# Mutating a minibinder against a bacterial RNA methyltransferase

The target is a bacterial RNA methyltransferase, possibly a single domain of it.

Target sequence: MRPEASAGLLYVALIHFPVYDKNRKVVRTSLTPIDLHDIARACRTYGVRAFYVVTPLASQRELAQTICDHWTEGYGARYNPNRKEALALVRIAADLEETFRSIQAESGFLPVTVATGARITDWDLDCPGLRRLLHQPEGKPILILFGTGWGLLAETIQSADYRLAPIQGTGRYNHLSVRSAVSIFLDRIQGTRPQDPPDPPDKPLSRRSGPSTPESSR

Starting minibinder, 66 residues: QSDEEYAKNPPYYDAEEESKMTKEQKAKYMLAQEGGPFSDDEMYQKFLKIFEEEEKDNKEWSEENQ

The site includes the target's helical residues P33, I34 and H37, a helical stretch from A58 to W71, and loop residues such as F17, R28, S30, T32 and L57. All structures here, and all gains, losses and ties, are computed rather than measured. Each step mutates the template, meaning the best design so far, and is compared with it.

## Step 1

What does A15->E + F51->I do in the binder?

Result: The variant scores level with the template, which stays. E15 grazes target W150, while I51 gives up a faint contact with target L63. The binder shifts, bringing its Q33 against target P33 and I34 but losing the hydrogen bond from its E34 backbone to target H70.

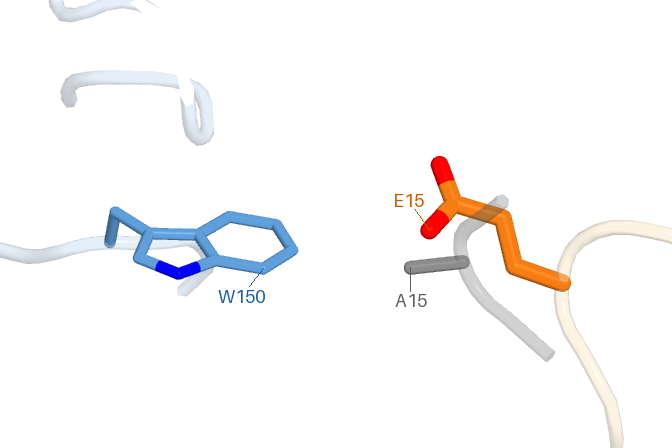
A15->E near target W150, with the old side chain gray, the new one orange and target residues blue. Only one of the repeated predictions is pictured each time, with dashes for its possible hydrogen bonds; a bond that most other predictions lack is treated as absent in the text.

## Step 2

How does E16->Q, in the binder's second helix, fare?

Result: Predicted affinity is about unchanged, and the template stays. Neither side chain keeps hold of the target, although a shifted pose brings binder Q33 against target P33.

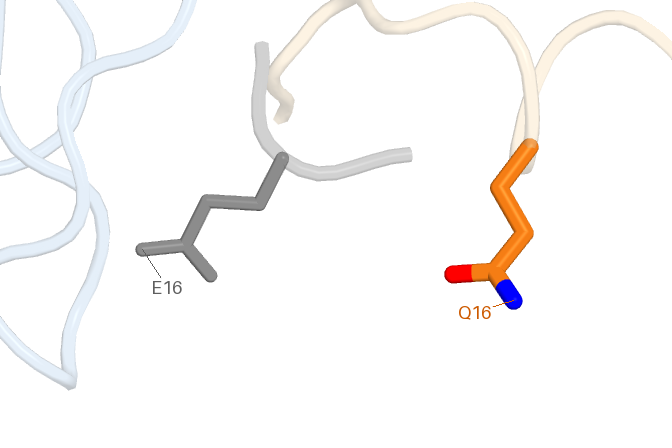
E16->Q, with no target residue close enough to draw.

## Step 3

What follows from E18->T + E54->Q?

Result: The pair roughly ties with the template and is not kept. Position 18 makes no lasting contact either way. Q54 retains the hydrogen bond to target S30 but loses that to Q60, suggesting that a negative charge is dispensable here.

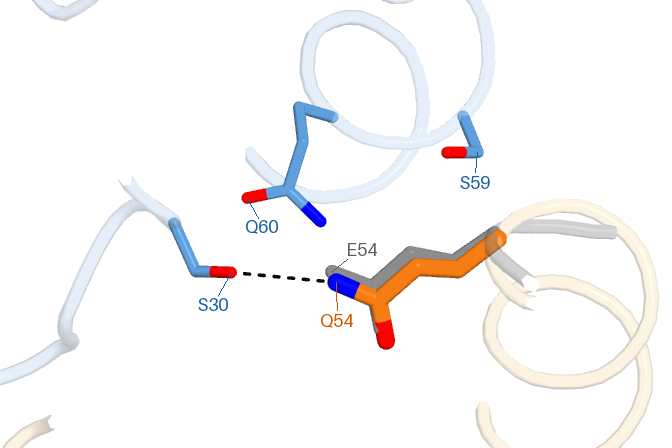
E54->Q beside target S30, S59 and Q60.

## Step 4

What does A15->E do alone?

Result: It scores about the same, so the template stands. Neither alanine nor glutamate engages the target consistently.

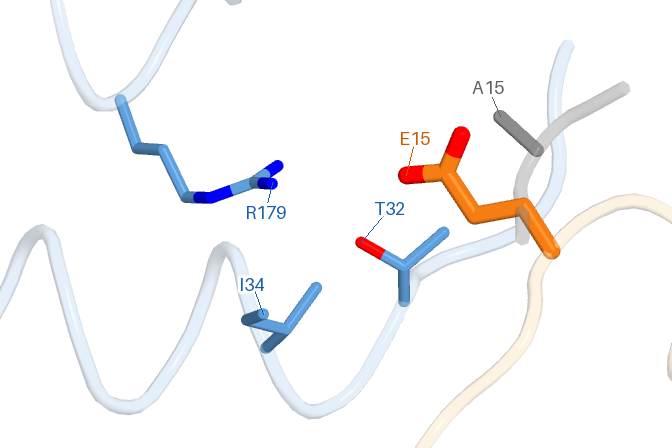
A15->E with target T32, I34 and R179.

## Step 5

How does I50->L, in the binder's fourth helix, compare?

Result: It scores below the template and is dropped. I50 rests against target E62, L63 and T66, whereas the leucine variant cannot be placed reliably. Since these side chains are the same size, the fit may depend on where they branch.

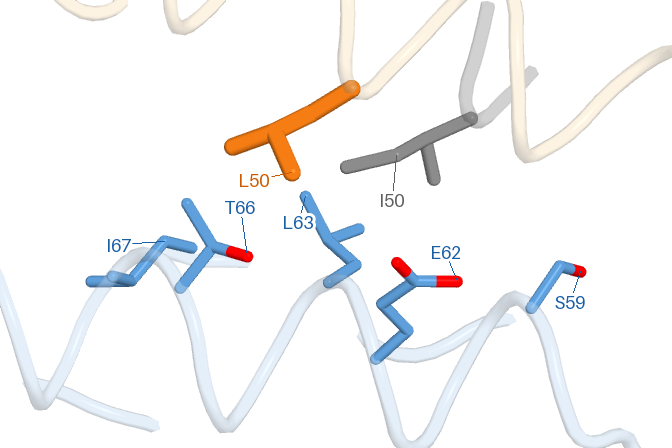
I50->L among target S59, E62, L63, T66 and I67.

## Step 6

What happens with F51->R?

Result: This mutation is expected to reduce affinity and is set aside. F51 only brushes target L63, yet arginine leaves the binding pose uncertain. Isoleucine is tolerated in step 1, so the trouble may be a charge beside a hydrophobic surface.

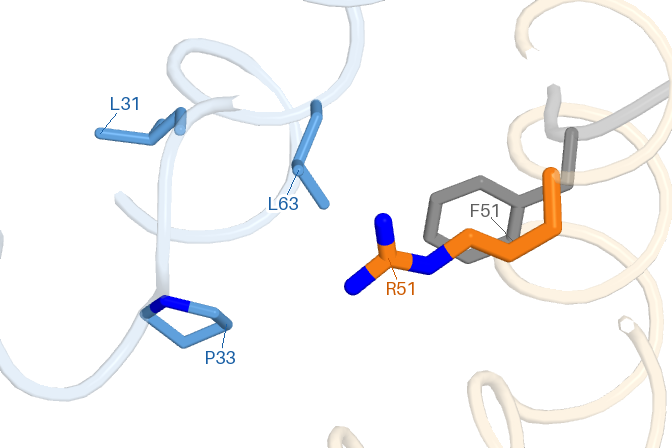
F51->R near target L31, P33 and L63.

## Step 7

What is the effect of D57->E?

Result: The variant scores far above the template and replaces it. Binder D57 already touches target L57 and hydrogen-bonds to the backbone and side chain of target S59. In a shifted pose, glutamate keeps these contacts, lies against target A58 and S59, and adds a hydrogen bond to the A58 backbone. Its extra carbon probably helps the carboxylate reach the start of this target helix, where exposed backbone NH groups welcome negative charge.

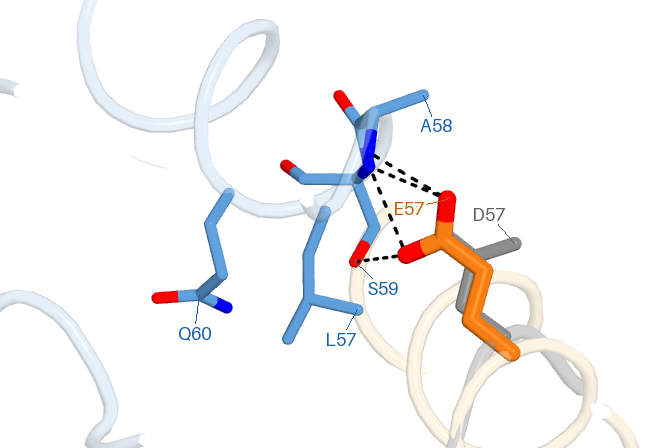
D57->E beside target L57, A58, S59 and Q60.

## Step 8

How does Y12->F + F51->W fare?

Result: A large drop in affinity is predicted, and the template stays. Position 12 has no stable contact before or after. Position 51 sits against target L63 in both designs, but the pose moves and binder M30 loses L63. The bulkier tryptophan may be displacing the binder, though the mutations are not tested separately.

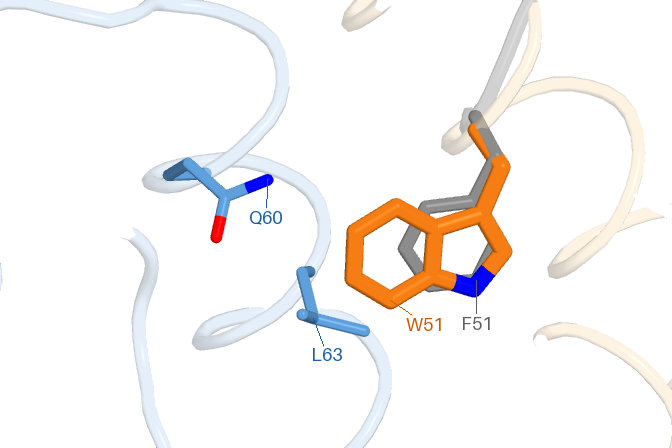
F51->W beside target Q60 and L63.

## Step 9

What does E57->K do?

Result: It scores far below the template, so E57 remains. No dependable pose emerges. Lysine reverses the charge and its side chain cannot accept hydrogen bonds from target A58 and S59, which supports the idea that this helix end prefers an acid.

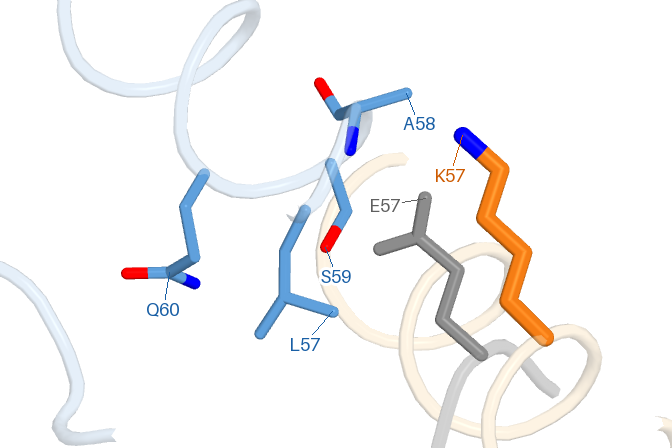
E57->K, overlaid on the earlier pose, with target L57, A58, S59 and Q60.

## Step 10

What comes of N9->A, in a binder loop?

Result: Expected affinity hardly moves, and the template is retained. N9 has no steady partner, and A9 only skims target H175 in a shifted pose.

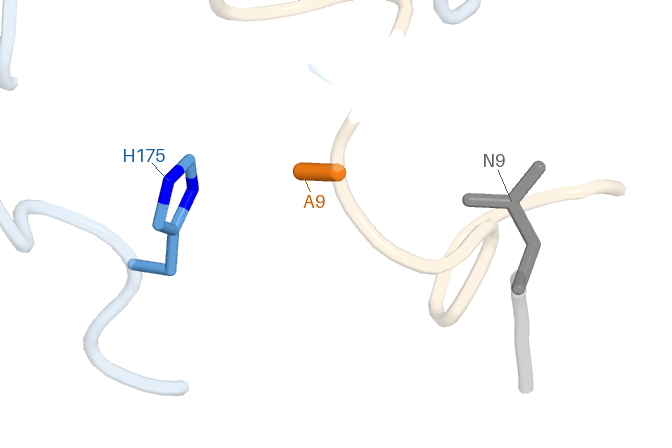
N9->A near target H175.

## Step 11

How does G36->I, in another binder loop, compare?

Result: It is expected to enhance affinity greatly, and the variant becomes the template. Glycine offers no lasting contact, while isoleucine lays a hydrophobic side chain against target H70. The pose also changes: binder Y12 meets target I34, binder F38 leaves target Y75 and Y79, and binder M43 leaves H70. The gain may reflect this rearrangement as well as the new contact.

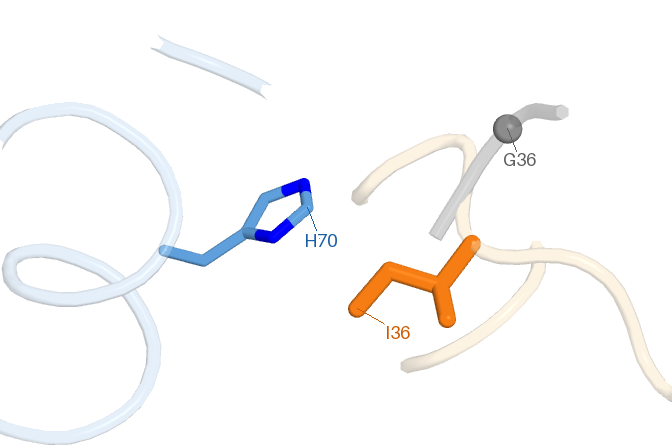
G36->I beside target H70.

## Step 12

What happens with E18->L + Q33->F?

Result: The pair scores above the template, and both mutations are carried forward. L18 settles on target T32, where glutamate only grazes L31, T32 and P33. Binder F33 keeps glutamine's contact with target P33 and extends to I34 and H37. Better nonpolar coverage of this patch is a plausible reason, but neither mutation can be credited alone.

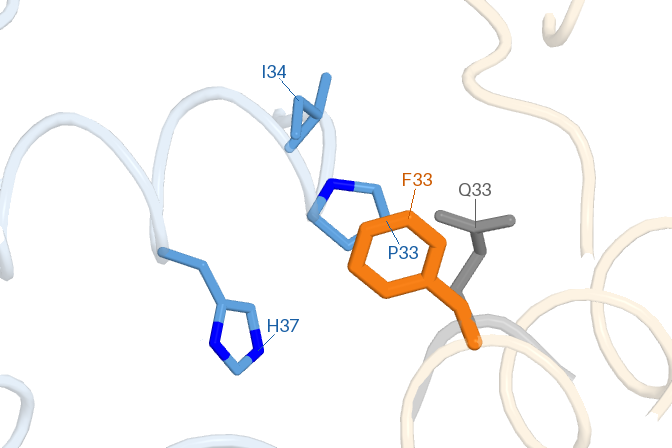
Q33->F with target P33, I34 and H37.

## Step 13

What is the effect of Y29->Q + W61->D?

Result: The variant falls far below the template and is dropped. Q29 loses tyrosine's contact with target P33. D61 forms a salt bridge with target R28 but gives up tryptophan's contact with target F17, and the binder's E57 backbone no longer bonds to R28. The new charge pair apparently cannot offset the combined losses.

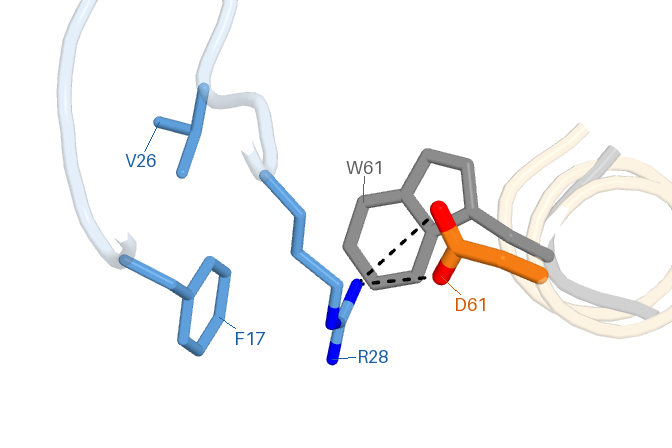
W61->D near target F17, V26 and R28.

## Step 14

What follows from E34->Y + E54->M?

Result: Together they are expected to reduce affinity sharply, so the template stands. Y34 loses glutamate's hydrogen bonds to target H37, H70 and W71, bonding instead to the target's P33 backbone and, through its own backbone, to target R83. M54 trades hydrogen bonds with target S30 and Q60 for packing against S59, Q60 and L63. The lost polar network probably matters, though each mutation's share is unknown.

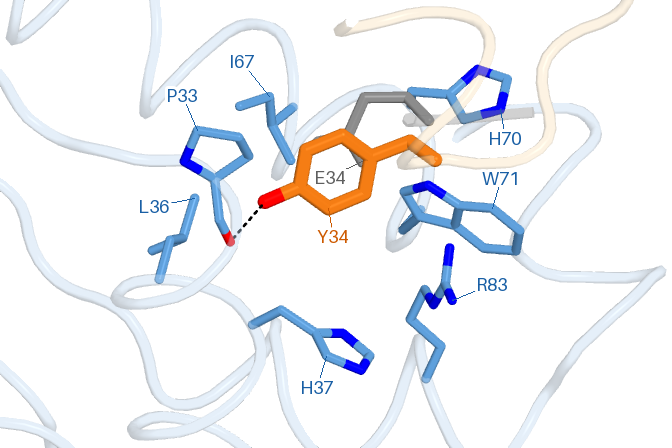
E34->Y among target P33, H37, I67, H70, W71 and R83.

## Step 15

How does F33->W fare?

Result: It scores on a par with the template, which keeps F33. The larger ring still covers target P33 and I34 but loses H37, with little apparent cost.

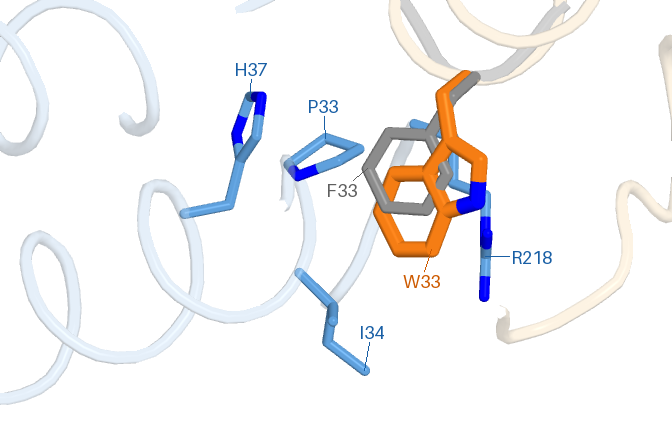
F33->W with target P33, I34, H37 and R218.

## Step 16

What does E53->L do?

Result: No clear change in affinity is predicted, and E53 stays. Leucine keeps the contact with target S59 and adds A58, but the extra contact brings no evident benefit.

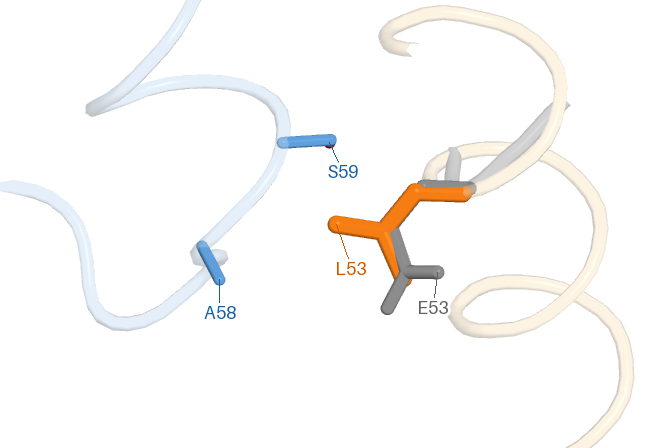
E53->L beside target A58 and S59.

## Which design ranks highest?

The template from step 12 scores far above the start and has a confidently predicted interface. It carries E18->L + Q33->F + G36->I + D57->E.

Final sequence: QSDEEYAKNPPYYDAEELSKMTKEQKAKYMLAFEGIPFSDDEMYQKFLKIFEEEEKENKEWSEENQ

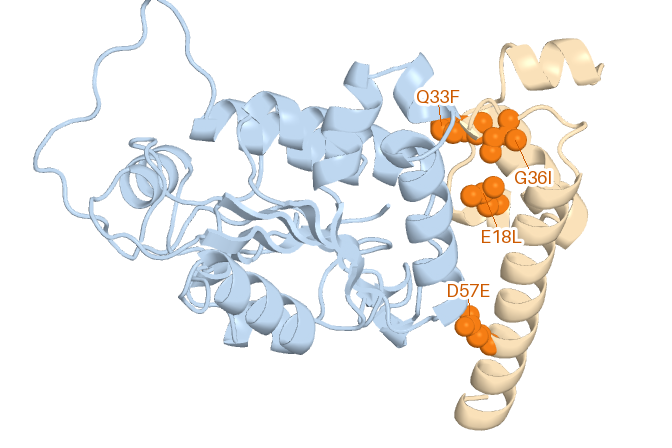
The final complex, with the target pale blue, the binder pale orange and side chains that differ from the start as orange spheres.

## What does this target want from a binder?

The predictions favor hydrogen-bond acceptors at specific places. Glutamate at binder position 57 suits the backbone of target A58 and S59 much better than aspartate or lysine. Binder E34 bonds to target H37 and W71, and binder E54 to target S30 and Q60, although glutamine appears tolerated at 54.

They also favor nonpolar cover: isoleucine at 36 against target H70, and leucine at 18 together with an aromatic ring at 33 over target T32, P33 and I34. Binder M30, F47, I50 and F51 gather around target L63, while binder Y29 and W61 cover target P33 and F17 respectively.

The predictions argue against positive charge at 51 or 57 and leucine at 50. They also disfavor the pairs Y12->F + F51->W, Y29->Q + W61->D and E34->Y + E54->M, which respectively alter the pose, strip aromatic contacts and replace hydrogen-bonding acids.